# Nanobody substitutions at a hydrophobic site on a C2 domain

A proline in a short Pro-Tyr-Pro loop marked one edge of this site, beside strands bearing largely hydrophobic side chains. The target was a C2 domain-containing protein from Artiodactyla, and the binder was a nanobody, numbered here sequentially along its chain. All structures and effects on binding came from computation, not from experiment.

Target sequence: MELERKRRGEKFADKKPKVQLAISYKDAKLTILVKHMKNIHLPDGSAPSAHVEFYLLPYPSEARRRKTKSVPKCTDPTYNEIVVYDEVTELQGHVLMLIVKSKTTFVGAINIQLCSVTLNEEKWYPLGNSII

Starting nanobody: DVQLQESGGGLVQAGGSLRLSCAASGSILSFIWVGWWRQAPGKEREFVARILLKNNIRLADSVKGRFTISIDSAENTLALQMNRLKPEDTAVYYCFAWNLSDYWGQGTQVTVSS

Structure prediction before any mutation:
């Protein structure tokens, strides 16, 4: 079944899933504006009801997990939500882990090295097929 | 459910070496964070060393230059090579792994005699 849905696999390369963020950092507060996603799909190719989960590494505590709302059955959802981490005293060595899920089903992920981010800029980030 | 098991602890004289291993029931490379913590009697558990995202290594300042952390993918183990051991390194050493859930080993005792 998946191979049949991917029979047009070359079209997938031109429709890579991605997420648009703007990242700000001021007064030990890390703020992530989650704007839009594009071309996101469930493994069966259908439209997900996606939300975004965040973790701030290297501190892998569930207490530091943040989540957006879910947008039902949409391949190009709009969130325009803010996620905040307080008490971030430096960006060096921190990785923002972003995971897109539809309920419990994995949709895509990216790990963002915060020291290399251009702050206060809206940017599209590609979503990969695995958390690592 | 993932199981972690430490080995390689024991008694060693100051200046000596020990190698700790942590075996995982699932793939060690599937963890986002793998590493070692230690706890001396009457003290809080403290960070020793970790590997983040398979290749981002950090060691505590107190062990830099003496300890090395590595993954042996063929053995599916996490290792901590401890050289030039000091009495201050005496502690129970715990393997810890995270992949959105916490997994702790039971700990292995390291005792460094003067």
């Amino acid at each position: 079944m998946e191979l049949e849905r991917k029979r047009r696999g070359e079209k997938f390369a031109d429709k890579k899933p991605k997420v648009q963020l703007a990242i700000s950092y001021k007064d030990a507060k890390l703020t992530i504006l989650v704007k839009h996603m594009k071309n996101i799909h469930l493994p069966d190719g259908s439209a997900p009801s996606a939300h975004v989960e965040f973790y701030l590494l290297p501190y892998p505590s569930e207490a530091r997990r943040r989540k957006t709302k879910s947008v039902p059955k949409c391949t190009d959802p709009t969130y325009n939500e803010i996620v905040v981490y307080d008490e971030v005293t430096e960006l060096q060595g921190h990785v923002l882990m972003l995971i897109v899920k539809s309920k419990t089903t994995f949709v895509g992920a990216i790990n963002i090295q915060l020291c290399s981010v251009t702050l206060n800029e809206e940017k599209w980030y590609p979503l990969g097929n695995s958390i690592i | 459910d993932v199981q972690l098991q430490e080995s390689g602890g024991g008694l060693v004289q100051a200046g000596g070496s020990l190698r700790l291993s942590c075996a995982a029931s699932g793939s060690i490379l599937s963890f986002i964070w793998v590493g070692w913590w230690r706890q001396a009697p009457g003290k809080e558990r403290e960070f020793v060393a970790r590997i983040l995202l398979k290749n981002n290594i950090r060691l505590a300042d107190s062990v830099k230059g003496r300890f090395t952390i590595s993954i042996d993918s063929a053995e599916n183990t996490l290792a901590l090579q401890m050289n030039r051991l000091k009495p201050e390194d005496t502690a129970v050493y715990y393997c810890f792994a995270w992949n959105l859930s916490d997994y702790w080993g039971q700990g292995t005792q390291v005792t460094v005699s003067s």

Each design was compared with the baseline, the best sequence so far. Substitutions always refer to the nanobody.

## W33M, F96M and L100R

Trp33 in CDR1 lay against the target's Pro58 and Pro60 and hydrogen-bonded to the Pro58 backbone. In CDR3, Leu100 touched the target's Tyr55 and Ile99, while Phe96 had no steady contact. Replacing all three was predicted to weaken binding. No reliable pose emerged, perhaps because the backbone bond was removed and a charge introduced beside hydrophobic residues.

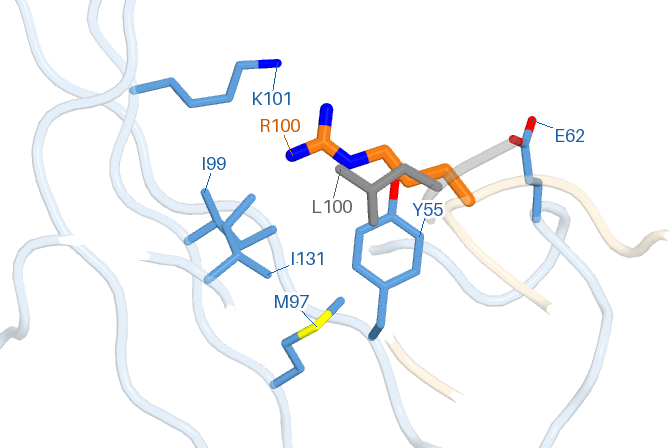
L100R near the target's Tyr55 and Ile99, with the old side chain gray, the new one orange and target residues blue. Dashes in these pictures mark polar contacts in a single prediction; the text counts only contacts that most of the models share.

## L52R, L53F and R58Y

In CDR2, Leu52 contacted the target's Leu57, Leu53 met Val95 and Asn111, and Arg58 grazed Gly93. This design was expected to bind more weakly and could not be placed with confidence. Arginine may have been a poor partner for Leu57, although it was not tested alone.

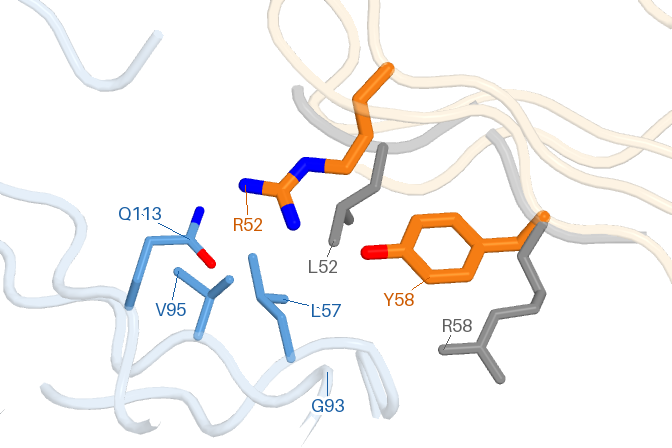
L52R and R58Y laid onto the earlier pose, near the target's Leu57 and Gly93.

## W33V, L53E and W98Y

Trp98 in CDR3 spanned the target's Tyr55, Leu57, Pro60 and Met97 and hydrogen-bonded to the Pro60 backbone. It was replaced along with Trp33, on the prolines, and Leu53, on Val95. Predicted binding weakened, with no dependable pose. Shrinking both tryptophans plausibly left too little nonpolar surface.

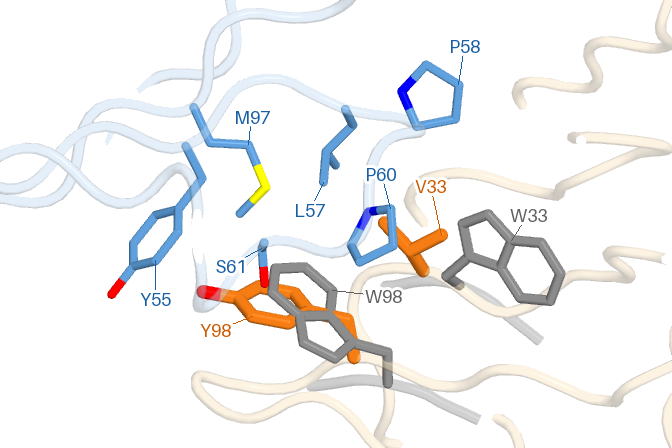
W98Y and W33V with the target's Tyr55, Pro58, Pro60 and Met97.

## L52D, F96E and W98Y

Acidic residues replaced Leu52, the partner of the target's Leu57, and Phe96, which had no regular partner, while tyrosine again replaced the broadly contacting Trp98. The combination was predicted to weaken binding and left the pose uncertain. Burying a carboxylate against leucine would carry a desolvation cost, one possible cause.

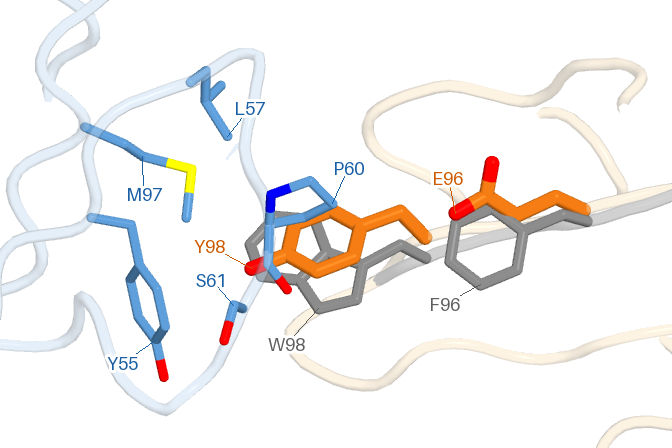
W98Y and F96E laid onto the earlier pose, with the target's Tyr55, Leu57 and Pro60.

## W33V, W98F and L100F

These substitutions were all nonpolar and affected the residues covering the target's prolines, Tyr55, Met97 and Ile99. Weaker binding was predicted, without a trustworthy pose. Neither valine nor phenylalanine has a side-chain hydrogen-bond donor, and their shapes may also have fitted less well.

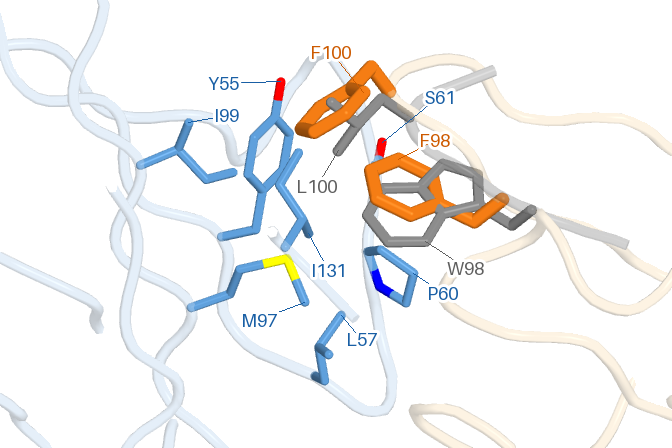
L100F and W98F near the target's Tyr55, Met97 and Ile99.

## I32F, K54L and D102F

Ile32 in CDR1 rested on the target's Met97, Ile131 and Ile132. Lys54 in CDR2 also reached Ile132, and Asp102 in CDR3 brushed Pro60. Modelled binding weakened, and no confident placement was found. Added hydrophobicity was apparently not enough, and a ring at position 32 may have caused crowding.

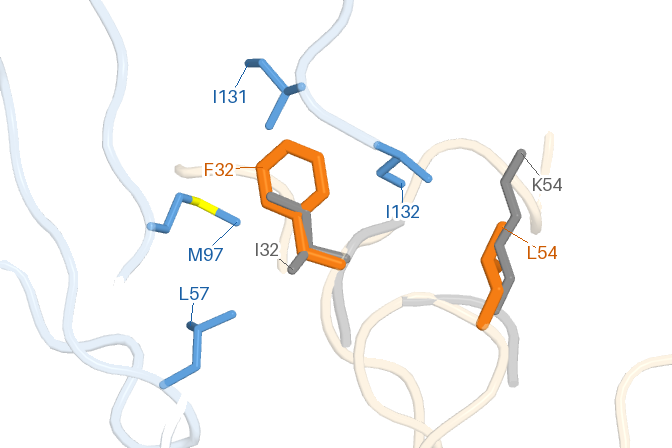
I32F and K54L beside the target's Met97, Ile131 and Ile132.

## L100I

Leu100, against the target's Tyr55 and Ile99, was exchanged for its isomer. This alone was predicted to weaken binding, and the pose became unreliable. Isoleucine branches closer to the backbone, which suggested that shape mattered here as well as hydrophobicity.

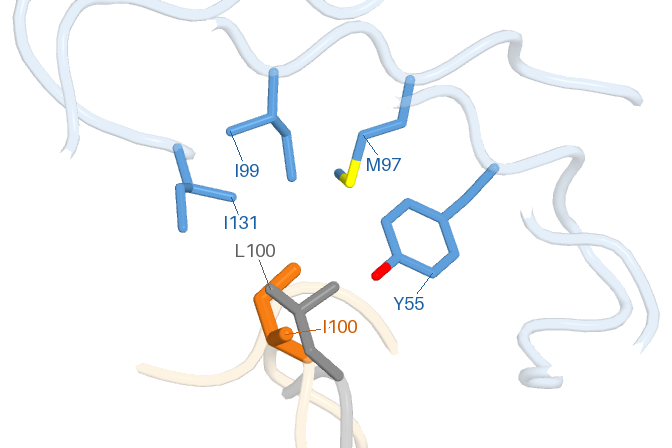
L100I near the target's Tyr55 and Ile99.

## W33V

Valine replaced Trp33, which had covered the target's Pro58 and Pro60 and bonded to the backbone. The prediction was for weaker binding, with no well-defined complex. Valine was probably too short to cover the prolines well enough to offset the missing hydrogen bond.

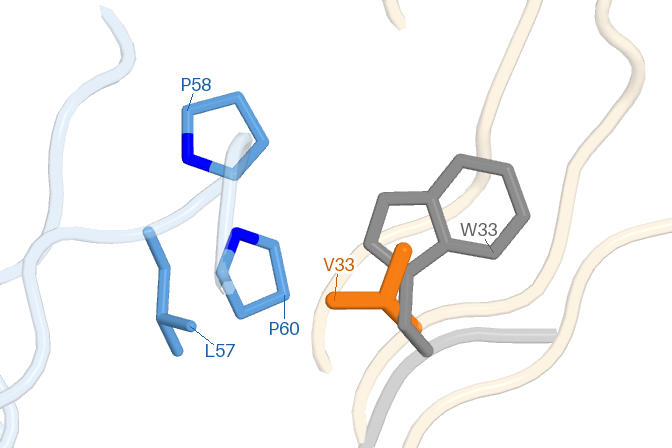
W33V beside the target's Pro58 and Pro60.

## W33Y, L53I and W98Y

Both tryptophans, which flanked the target's proline loop, became tyrosine, and Leu53, on Val95 and Asn111, became isoleucine. The design was predicted to bind less strongly and had no convincing pose. Tyrosine is aromatic but holds its donor in a different place from tryptophan, which may have mattered.

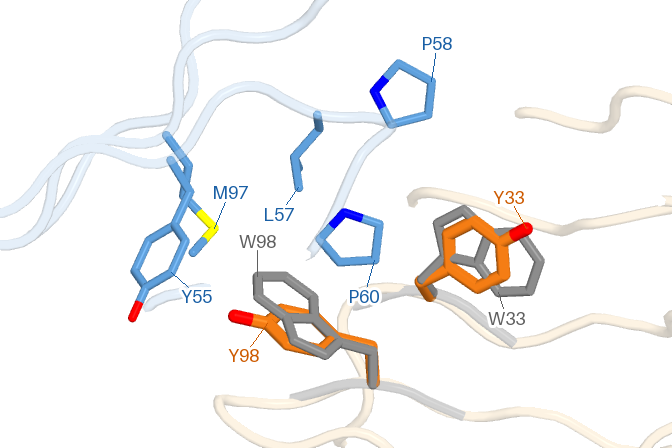
W98Y and W33Y laid onto the earlier pose, near the target's Tyr55, Pro58 and Pro60.

## W33K, K54V and W98K

Lysines took the places of the tryptophans on the target's proline loop, and valine replaced Lys54 beside Ile132. These changes were expected to weaken binding, and the nanobody could not be reliably positioned. Flexible, charged chains were probably poor substitutes for broad rings on this nonpolar surface.

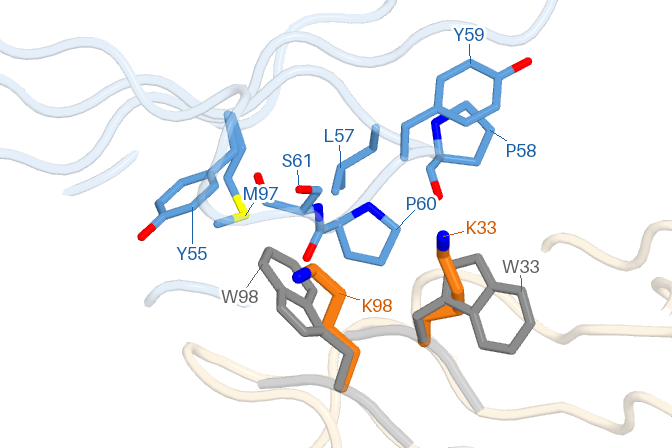
W98K and W33K laid onto the earlier pose, near the target's Pro58, Pro60 and Met97.

## F31I

Phe31 in CDR1 only skimmed the target's Ile132. Its replacement by isoleucine was predicted to strengthen binding, and this design became the baseline. Ile31 was just as peripheral, but Leu53 gained contact with the target's Leu57, while Trp33 stopped packing on Pro58 and kept its hydrogen bond. The smaller residue may have let the loops settle differently, though the contacts offered no clear explanation.

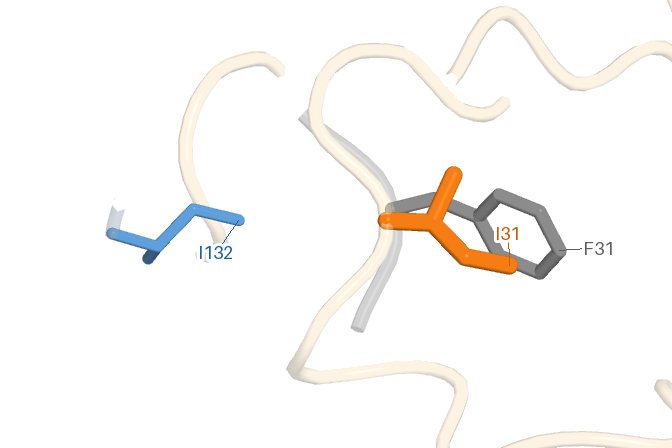
F31I next to the target's Ile132.

## I32L, L53T and L100I

In the new baseline, Ile32 touched the target's Leu57, Met97, Ile131 and Ile132, Leu53 met Leu57 and Asn111, and Leu100 remained on Tyr55 and Ile99. Changing them was predicted to weaken binding greatly, leaving no reliable pose. L100I had been unfavorable alone and probably contributed.

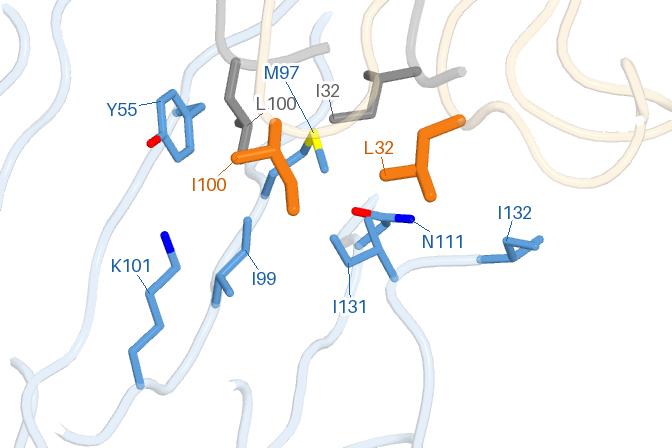
I32L and L100I near the target's Tyr55, Met97, Ile99 and Ile131.

## I32L, L52D and L53Y

All three original residues touched the target's Leu57, with Ile32 also reaching Met97 and the terminal isoleucines, and Leu53 reaching Asn111. Predicted binding weakened sharply, and the pose was unresolved. Altering branching, charge and bulk together may have disrupted the packing around Leu57.

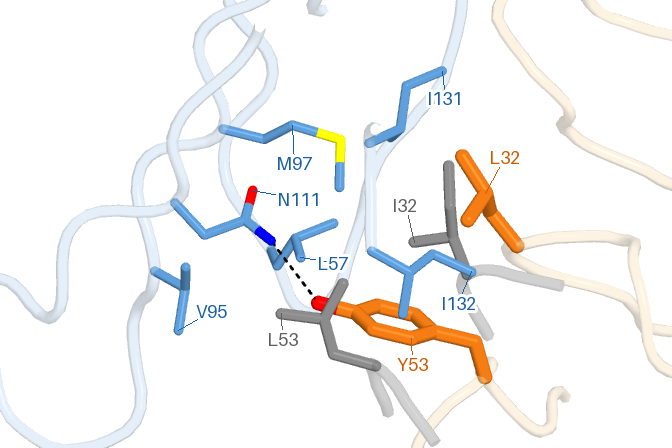
I32L and L53Y near the target's Leu57, Met97 and Asn111.

## I32V, W33I and S101R

Ile32 lay on the target's Leu57, Met97 and terminal isoleucines, Trp33 touched Pro60 and bonded to Pro58, and Ser101 in CDR3 had no steady partner. Together, the substitutions were predicted to strengthen binding greatly, and all were carried forward.

Val32 kept its predecessor's contacts except Ile132. Ile33 packed on both prolines without the hydrogen bond, and Arg101 found no consistent partner. Elsewhere, the nanobody's Arg50 reached Pro58, Leu53 exchanged Leu57 for Val95, and Leu100 gained Ile131. A slimmer CDR1 may have allowed closer seating, with isoleucine providing reach that valine had lacked at position 33, but no substitution could be credited alone.

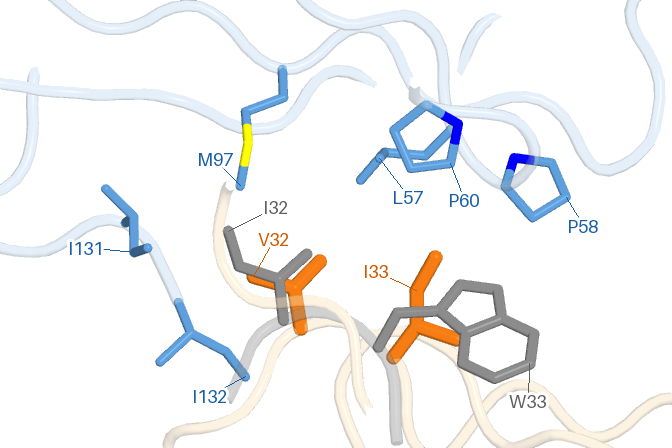
I32V and W33I with the target's Pro58, Pro60, Met97 and Ile131.

## I31F, I33V and R101Q

Ile31, grazing the target's Ile132, reverted to phenylalanine. Ile33, on both prolines, was shortened, and Arg101, without a steady contact, lost its charge. Much weaker binding was predicted, with no confident pose. This agreed with the earlier single substitutions, which had disfavored Phe31 and Val33, but left the role of Arg101 open.

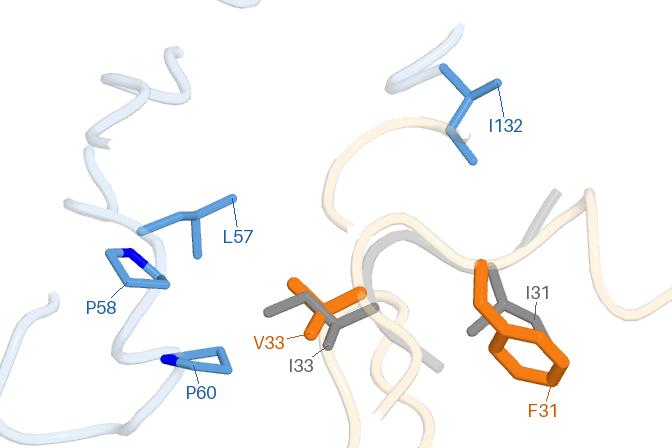
I33V and I31F near the target's Pro58, Pro60 and Ile132.

## I31L, K54R and N99R

Ile31 and the CDR3 residue Asn99 lightly touched the target's Ile132 and Ile131, respectively, while Lys54 no longer had a steady contact. The substitutions were predicted to strengthen binding and were retained. Leu31 stayed peripheral, Arg54 packed on Ile132 and Arg99 on Ile131, although Val32 lost Leu57. The long arginine chains may have covered these isoleucines while keeping their charges in solvent, but their separate effects were unknown.

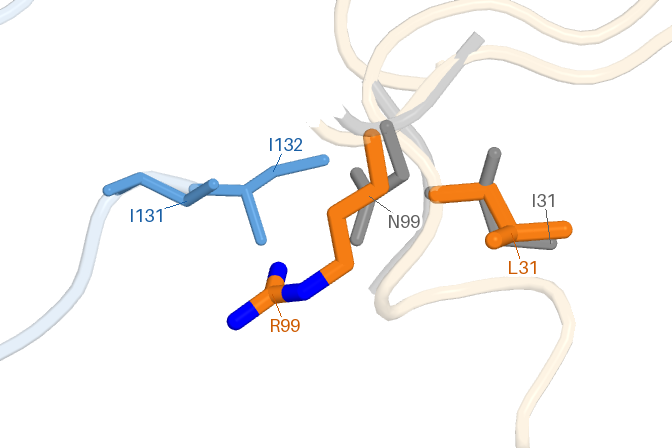
N99R and I31L beside the target's Ile131 and Ile132.

## The design with F31L, I32V, W33I, K54R, N99R and S101R

This last design was the best overall. It had a confidently modelled interface and was predicted to bind far more strongly than the starting nanobody.

Final sequence: DVQLQESGGGLVQAGGSLRLSCAASGSILSLVIVGWWRQAPGKEREFVARILLRNNIRLADSVKGRFTISIDSAENTLALQMNRLKPEDTAVYYCFAWRLRDYWGQGTQVTVSS

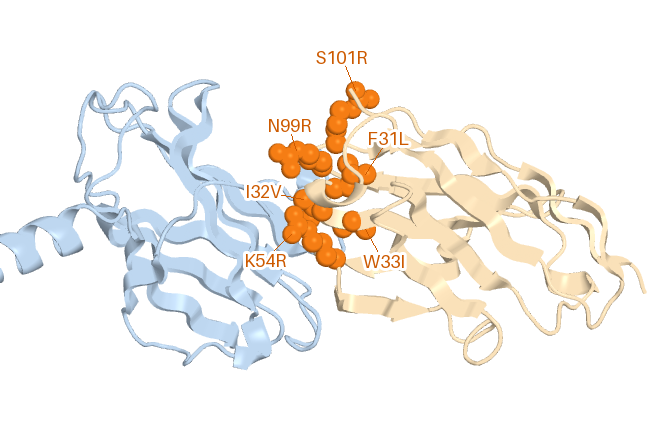
The whole final complex, with the target pale blue, the nanobody pale orange and side chains differing from the start as orange spheres.

The predictions favored closely fitted nonpolar contacts. The nanobody's Trp98 spanned the target's Tyr55, Leu57, Pro60 and Met97, and every design replacing it fared worse, though always with other substitutions present. Leucine suited position 100, on Tyr55 and Ile131, as well as position 52, on Leu57, and position 53, on Val95, Asn111 and Ile132.

In CDR1, the favored combination was an aliphatic residue at 31, valine at 32 against Met97 and Ile131, and isoleucine at 33 across the prolines. Arginines at 50, 54 and 99 added packing on Pro58, Ile132 and Ile131. The clearest choices to avoid were phenylalanine at 31, valine at 33 and isoleucine at 100. On evidence from combined substitutions only, the predictions also disfavored charged residues at 33, 52, 53, 98 and 100.